The target is the (2Fe-2S)-binding protein from Cloacibacillus evryensis, and the binder is a small designed protein of 67 residues.

Target sequence: MKERIVKTITLTVNRRSYSFTIGDGQNDMPENELLADTLRNRVGCTGVKLGCGQGACGACTVILNKKPVMSCMTLTLDCDEAEIVTIEGLADAATGRLSALQQSFVDHCGYQCGFCTPGVIMSAQALLEREELPTEEEVREALAGNYCRCGTHYSAVESIMAYVEQRRAAK

Starting binder sequence: QPLPPLSRREKAEALLEIRRFIRERGFKRHWDMSKKDFRRLRKEAIKEGAPKNVRSAFRLIHRRLFN

Every structure and every outcome below is computed, not measured, so each statement about binding is a prediction drawn from models.

## Mutant 1: L6F + L16F + I61M

Problem. The parent, meaning the best design so far, is the starting binder. Three hydrophobic residues are swapped for other hydrophobic ones: L6 in the N-terminal loop, L16 in helix 1 and I61 in helix 3. Does the calculation favor the result?

Solution. The mutant is predicted to be neutral, and the parent stays. The contacts barely change. Residue 6 keeps its backbone H-bond to target Q54. L16 packs against target E31, N32 and L75, and F16 holds all three while adding L77. M61 still packs on target M73, as I61 did. Binder R19 loses its packing on L75. The likely reason for the tie is that every swap keeps a greasy side chain where one already worked.

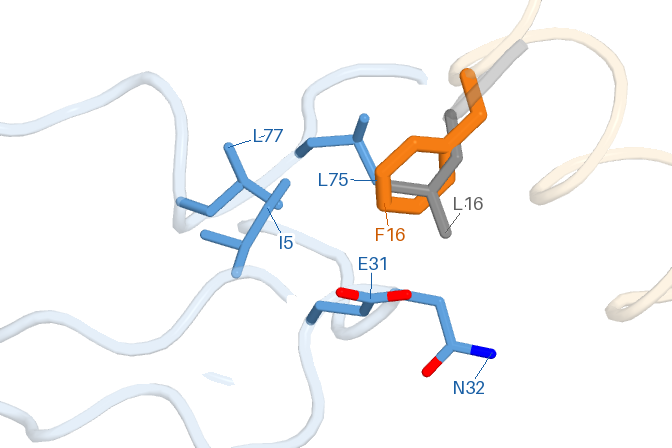
Close-up of L16F with target residues E31, N32, L75 and L77, the old side chain in gray, the new one in orange and the target in blue. The close-ups each come from a single predicted structure, whose polar contacts are dashed; a bond that most other predictions lack is treated as absent in the text.

## Mutant 2: R8H + L16R + K28M

Problem. The parent is still the starting design. R8 and L16 lie in helix 1, K28 in the loop after it. What happens when all three change together?

Solution. The mutant is much inferior by the score, and the parent stays. In the parent, R8 forms a salt bridge with target D37, L16 packs on E31, N32 and L75, and K28 only grazes D78. The model of the mutant is too uncertain for its new contacts to be read. One plausible reason is that a charged arginine suits the greasy L75 poorly, but the three swaps cannot be separated.

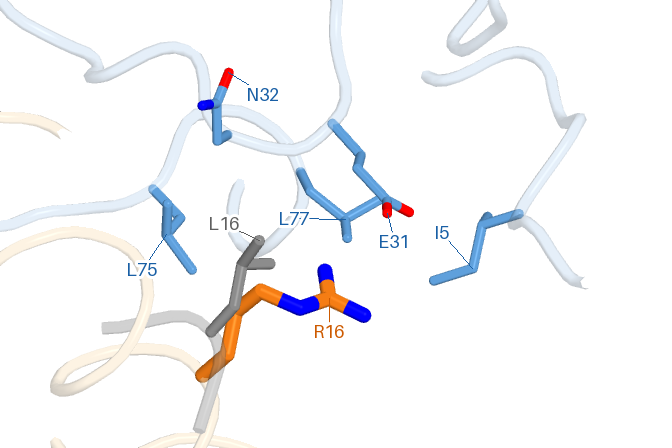
Close-up of L16R with target residues E31, N32, L75 and L77.

## Mutant 3: R19I

Problem. R19 sits in helix 1. Can an uncharged, branched isoleucine replace it in the starting design?

Solution. The swap is disfavored by the calculation, and the parent is kept. R19 packs on target L75, L77 and D78 and also makes a salt bridge with D78. I19 still packs on L75 and D78 but loses L77 and the salt bridge, while L16 nearby loses its contact with N32. Because this is a single swap, the result belongs to position 19. The missing positive charge opposite D78 is the probable cause.

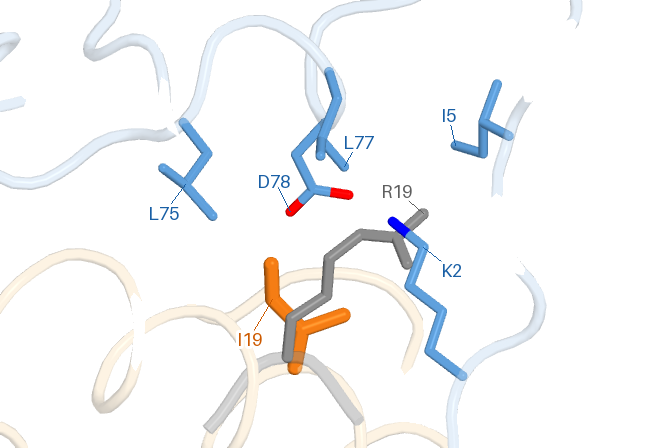
Close-up of R19I with target residues L75, L77 and D78.

## Mutant 4: L16N + W31T + D32K

Problem. One swap falls in helix 1 and two in the loop that follows it. How does the starting design take them?

Solution. This mutant is predicted to bind much more weakly, so the parent is unchanged. In the parent, L16 packs on target E31, N32 and L75, W31 packs on L64, T74 and D78, and D32 forms a salt bridge with K67. No trustworthy arrangement emerges for the mutant, so its contacts stay unknown. Placing a lysine where an aspartate faced target K67 probably sets like charges against each other. How much each swap costs is not resolved.

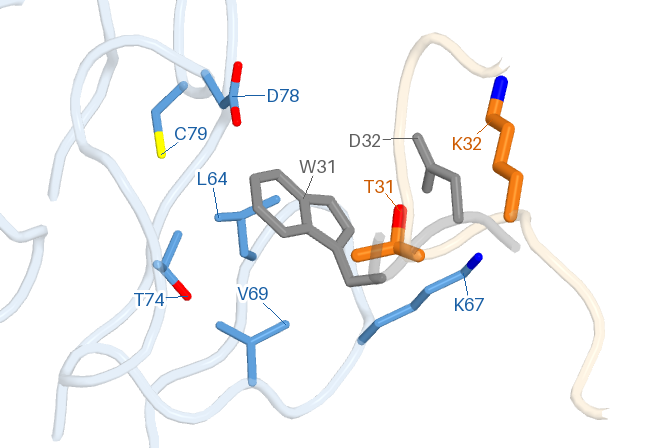
Close-up of W31T and D32K, with the mutant laid onto the parent's pose, and target residues L64, K67, T74 and D78.

## Mutant 5: V54T + R64Y

Problem. Both positions are in helix 3. Does a polar threonine at 54 with an aromatic tyrosine at 64 change the prediction?

Solution. The pair is predicted to be neutral, and the starting design remains the parent. Residue 54 has no steady contact with the target before or after. R64 packs on target M70, and Y64 packs on both M70 and M73. An aromatic ring can plausibly rest on methionines, yet the added contact brings no predicted gain here.

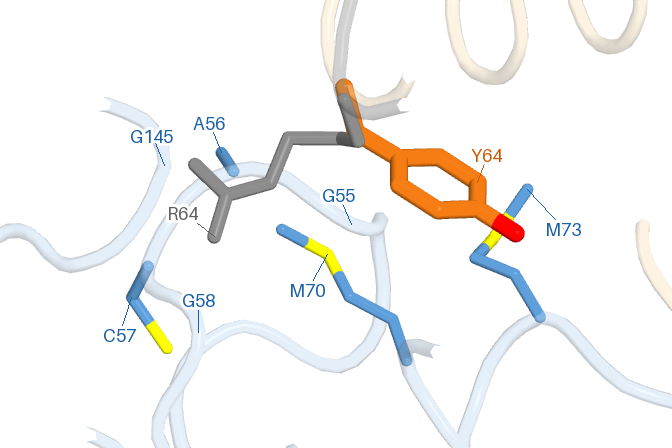
Close-up of R64Y with target residues M70 and M73.

## Mutant 6: L15I + L60A

Problem. L15 is in helix 1 and L60 in helix 3. One swap reshapes a hydrophobic side chain and the other shortens one. What is the net effect?

Solution. The mutant is inferior by the score, and the parent stays. L15 packs on target M73 and L75; I15 keeps both and adds L34. L60 packs on M73, whereas A60 merely grazes Q54, G55, M70 and M73. Elsewhere K11 gains packing on G53 and L16 loses N32. The small alanine probably fills too little space, though the pair does not prove which swap is at fault.

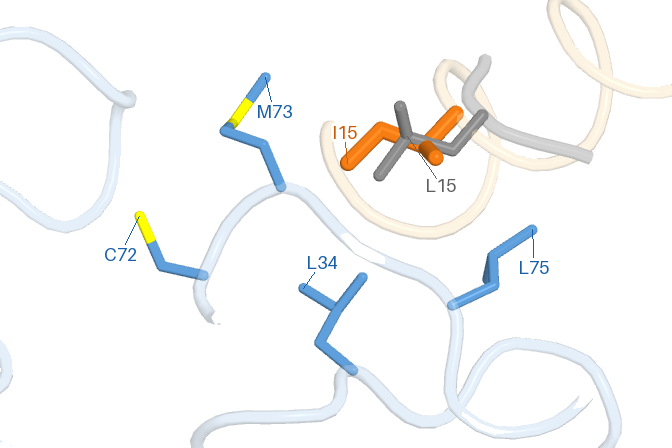
Close-up of L15I with target residues L34, M73 and L75.

## Mutant 7: K11F + E13N + W31H

Problem. Two swaps lie in helix 1 and one in the following loop. The parent is still the starting design. Is the trio an improvement?

Solution. The mutant is superior by the score and becomes the new parent. K11 packs on target M73 and H-bonds to the backbone of G53 and C72; F11 keeps only the packing. E13 has no steady contact, while N13 H-bonds to N32. W31 packs on L64, T74 and D78, and H31 packs on V69 and T74 instead. K28 gains an H-bond to the backbone of D80, L65 gains packing on M70, R64 moves from M70 to M73, and L15 loses M73. The new N13 bond may help, but credit cannot be divided among the three.

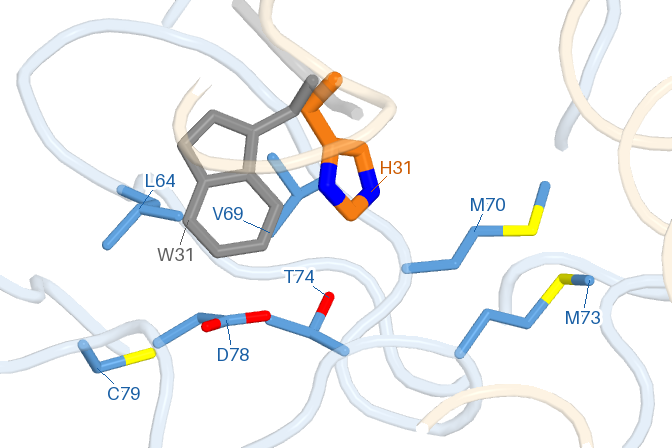
Close-up of W31H with target residues L64, V69, T74 and D78.

## Mutant 8: R64Y

Problem. The helix 3 swap R64Y now stands alone, in a parent carrying F11, N13 and H31. Does the background matter?

Solution. The swap is favored by the calculation, and the mutant becomes the parent. R64 H-bonds to the backbone of target Q54 and packs on G55, A56 and M73. Y64 H-bonds to the backbone of M70 and packs on M70 and M73. R63 picks up an H-bond to the backbone of Q54, and R19 no longer sits near the like-charged K7; K28 loses its bond to D80 and L65 its packing on M70. Tyrosine probably suits the site because it offers both a ring and a polar group.

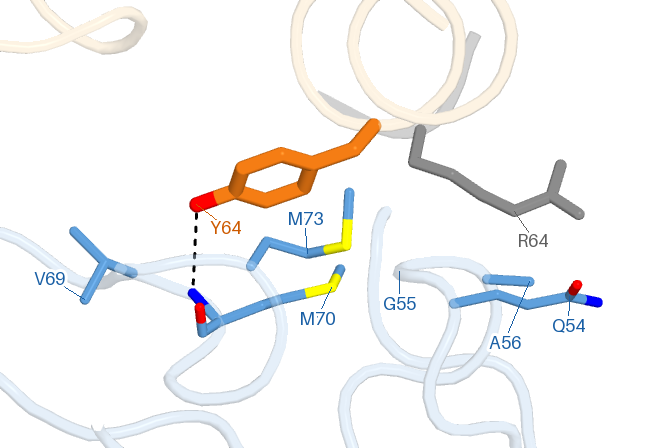
Close-up of R64Y with target residues Q54, G55, A56, M70 and M73.

## Mutant 9: L60N + Y64F

Problem. Both swaps are in helix 3 of the new parent. Asparagine brings polarity to 60, and phenylalanine removes it from 64. What follows?

Solution. The mutant is predicted to bind much more weakly, and the parent stays. L60 packs on target Q54; N60 H-bonds to that residue's backbone instead. F64 keeps Y64's packing on M70 and M73 and adds V69, but loses the H-bond to the backbone of M70. L6, F11 and L15 gain contacts, while P4 and R63 lose theirs to Q54. The lost bond at 64 is a plausible factor, with L60N an equally open suspect.

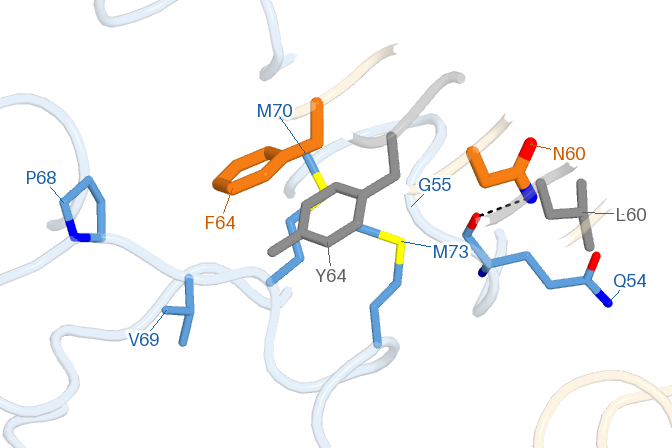
Close-up of L60N and Y64F with target residues Q54, V69, M70 and M73.

## Mutant 10: A12V + Y64M

Problem. A12 is in helix 1 and Y64 in helix 3. Can both become flexible or branched hydrophobic residues?

Solution. The pair is disfavored by the calculation, and the parent holds. V12 packs on target N32 and L34 just as A12 does. M64 packs on M70 and M73 but lacks Y64's H-bond to the backbone of M70. The whole pose shifts, and N13 loses its H-bond to N32. Methionine cannot replace tyrosine's polar group, which may contribute, but the shift blurs any assignment.

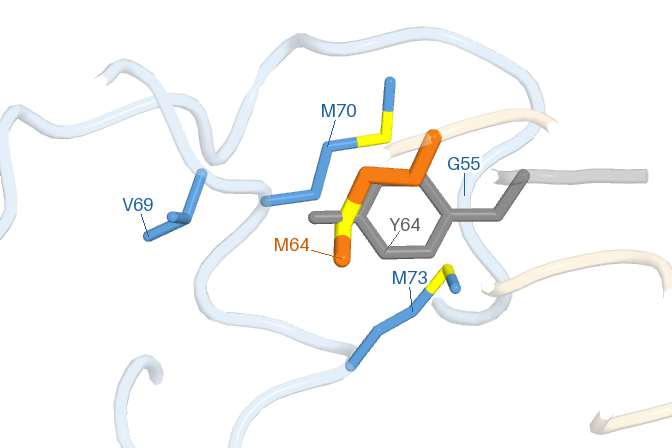
Close-up of Y64M with target residues V69, M70 and M73.

## Mutant 11: P5Y + A12K

Problem. P5 lies in the N-terminal loop and A12 in helix 1. Does the parent accept two larger side chains?

Solution. The mutant is predicted to be neutral, so the parent is not replaced. P5 only brushes target Q54, and Y5 has no steady contact. K12 packs on N32 and L34, as A12 does. L6 gains a backbone H-bond to Q54 and R29 gains packing on L64, while P4 and R63 lose contacts with Q54. The preserved packing at 12 fits the tie.

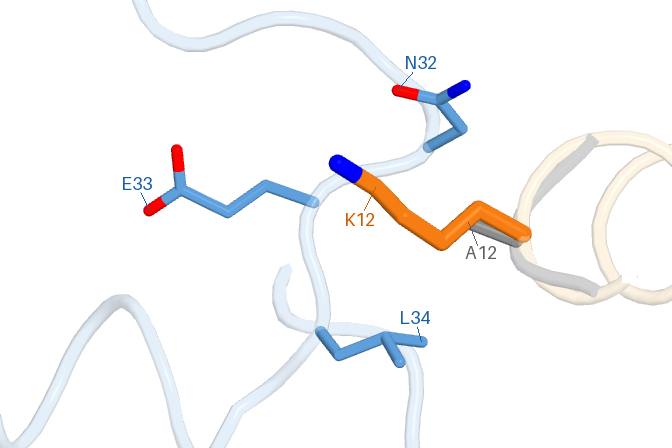
Close-up of A12K with target residues N32 and L34.

## Mutant 12: P4M + F11M + P51S

Problem. P4 is in the N-terminal loop, F11 in helix 1 and P51 in a later loop. How do these swaps score together?

Solution. The mutant is inferior by the score, and the parent remains. P4 packs on target Q54, but M4 has no steady contact. F11 packs on L34 and M73, and M11 on Q54 and M73. Residue 51 touches nothing steadily either way. H30 and Y64 lose their H-bonds to the backbones of M73 and M70. Those losses may explain the drop, but no one swap can be blamed.

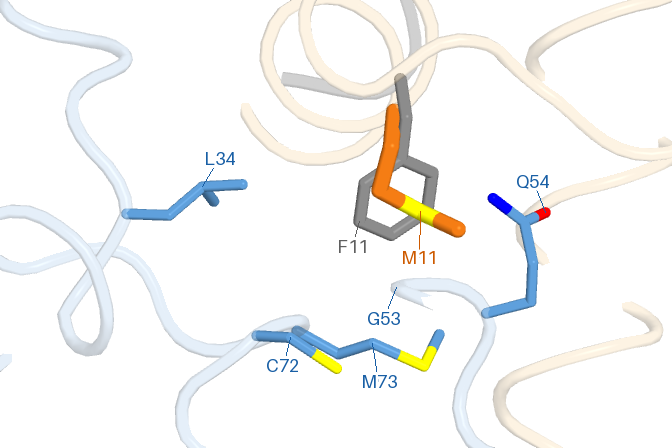
Close-up of F11M with target residues L34, Q54 and M73.

## Mutant 13: L65Q

Problem. L65 is in helix 3, beside Y64. What does a polar glutamine do there?

Solution. The swap is predicted to be deleterious, and the parent stays. L65 has no steady target contact, and Q65 just grazes M70. Its neighbors change more: Y64 loses its H-bond to the backbone of M70 and R63 its bond to the backbone of Q54, while H31 gains an H-bond to T74. The loss at Y64 may matter, but the mixed contacts do not settle the cause.

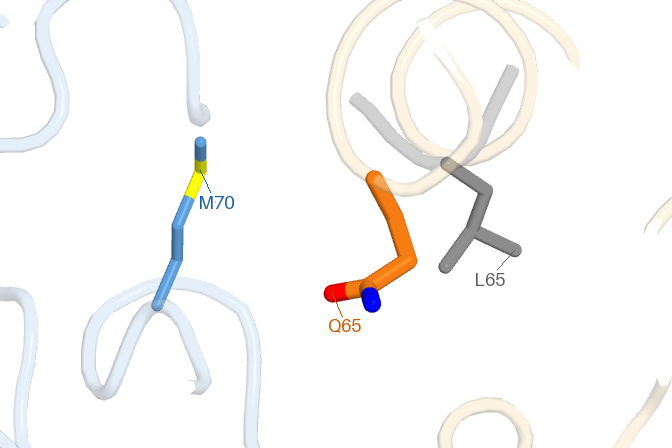
Close-up of L65Q with target residue M70.

## Mutant 14: R29Y + H30Q

Problem. Both residues sit in the loop after helix 1. Can tyrosine and glutamine take their places?

Solution. The mutant is predicted to bind more weakly, and the parent is retained. R29 packs on target D78 and H-bonds to its backbone; Y29 only packs. Q30 keeps H30's H-bond to the backbone of M73. H31 next door loses V69 and T74, and R19 again lies near K7. Removing a positive charge beside D78 is a likely cost, though the two swaps remain entangled.

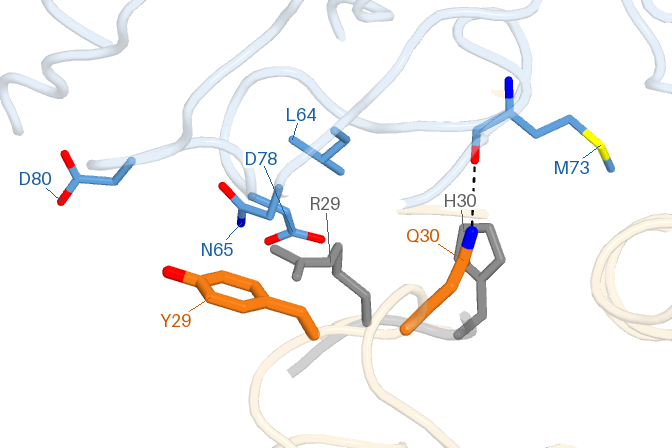
Close-up of R29Y and H30Q with target residues M73 and D78.

## Mutant 15: A12V

Problem. The helix 1 swap A12V is now made alone. Is it acceptable without a change at 64?

Solution. It is strongly disfavored by the calculation, and the parent stays. V12 still packs on target N32 and L34, so its own contacts do not explain the result. Size alone is a poor answer too, since the longer K12 appeared in a neutral mutant. What does change is that N13 loses its H-bond to N32, as it did when A12V came with Y64M. That loss is a possible cause.

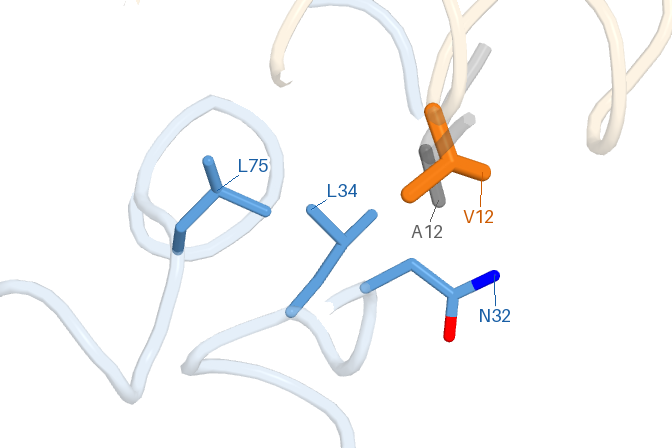
Close-up of A12V with target residues N32 and L34.

## Mutant 16: R23I + Y64R

Problem. R23 is in helix 1, and Y64R restores the original residue in helix 3. What does the pair do?

Solution. The mutant is much inferior by the score, and the parent holds. R23 forms a salt bridge with target D78, while I23 has no steady contact. R64 H-bonds to the backbone of G55 and packs on G55, A56 and M73, giving up Y64's bond and packing at M70. Loss of the charge pair probably hurts, and the return to arginine reverses a swap that was favorable alone.

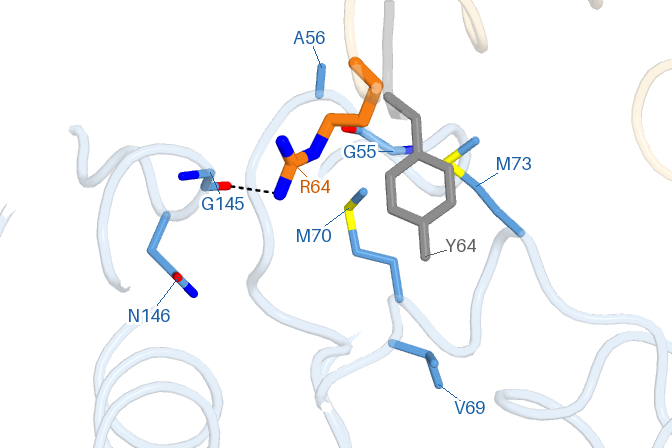
Close-up of Y64R with target residues G55, A56, M70 and M73.

## Mutant 17: R9E + N53E

Problem. R9 is in helix 1 and N53 in helix 3. Both become glutamate. Does added negative charge help or harm?

Solution. The mutant is superior by the score and becomes the parent. Neither position has a steady target contact before or after, and the only listed change is that P4 stops packing on Q54. The contacts therefore give no explanation, and the two swaps cannot be ranked against each other.

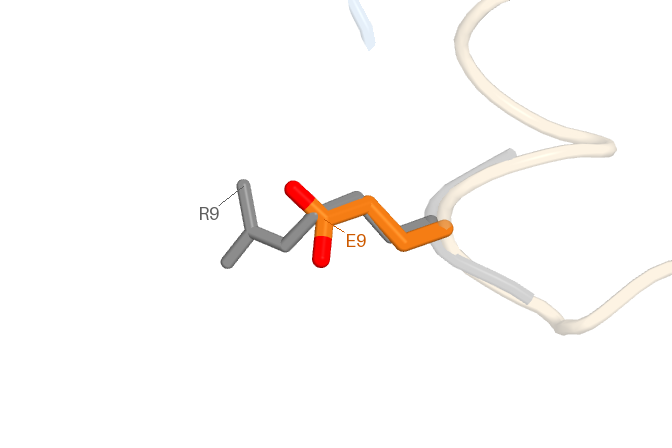
Close-up of R9E, where no target residue is close enough to be drawn.

## Mutant 18: K28V

Problem. K28 lies in the loop after helix 1. Can the newest parent do without its charge?

Solution. The swap is predicted to be deleterious, and the parent stays. Both K28 and V28 only skim target D78, so the contacts show little difference. Losing a positive charge near an acidic residue is a reasonable inference for the drop.

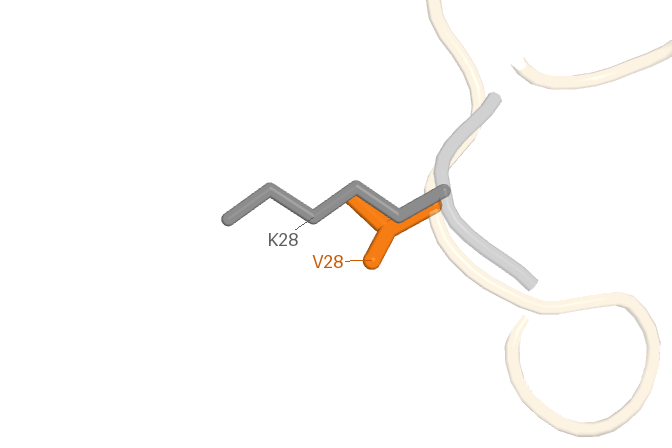
Close-up of K28V, where no target residue is close enough to be drawn.

## Mutant 19: N13Q + R29N + H30R

Problem. One swap is in helix 1 and two are in the following loop. Do these polar replacements serve as well?

Solution. The mutant is inferior by the score, and the parent is kept. Q13 still H-bonds to target N32, N29 still packs on D78, and R30 still H-bonds to the backbone of M73. F11 and L15 gain packing on Q54 and M73, but Y64 loses its H-bond to the backbone of M70. The missing positive charge at 29 may also count; the trio leaves this open.

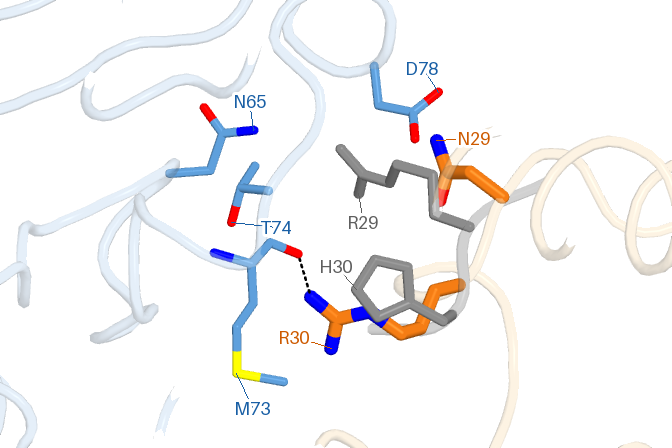
Close-up of R29N and H30R with target residues M73, T74 and D78.

## The best design

The best design is the R9E + N53E mutant, which also carries K11F, E13N, W31H and R64Y. It is predicted to bind far more tightly than the starting binder.

Best binder sequence: QPLPPLSREEFANALLEIRRFIRERGFKRHHDMSKKDFRRLRKEAIKEGAPKEVRSAFRLIHRYLFN

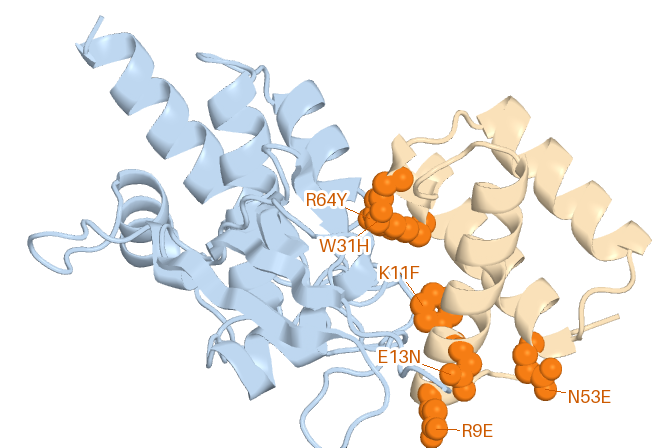
The whole complex, with the target in pale blue, the binder in pale orange and the side chains that differ from the start as orange spheres.

## What this target wants from a binder

The predictions favor a helix 1 that pairs greasy contacts with well-placed positive charge. L15 and L16 face the target's L75 and N32 region. Position 16 tolerates phenylalanine within a neutral mutant, while arginine and asparagine there appear only in strongly disfavored groups. R19 should stay positive opposite D78, as its single swap shows. R8 and R23 pair with D37 and D78, and their replacements appear only in losing groups.

At 12, alanine is the safe choice: valine is disfavored, and lysine is neutral in company. At 13, an amide side chain can reach N32, although its own contribution is never isolated.

In the loop, K28 is preferred to valine, and R29 beside D78 looks worth keeping. H30 bonds to the backbone of M73, and H31 packs on V69 and T74, but neither has been tested alone.

In helix 3, the calculation favors a tyrosine at 64, where it packs on M70 and M73 and bonds to the backbone of M70. Phenylalanine, methionine and arginine all fare worse there in combinations. Leucine is the better-supported choice at 60 and 65, with the evidence at 65 coming from a single swap.

The predictions advise against removing positive charge near D78, putting polar or charged groups at 16, and judging a swap by its own contacts alone. A12V keeps its packing and still scores badly, while the glutamates at 9 and 53 touch nothing steadily and still accompany a gain.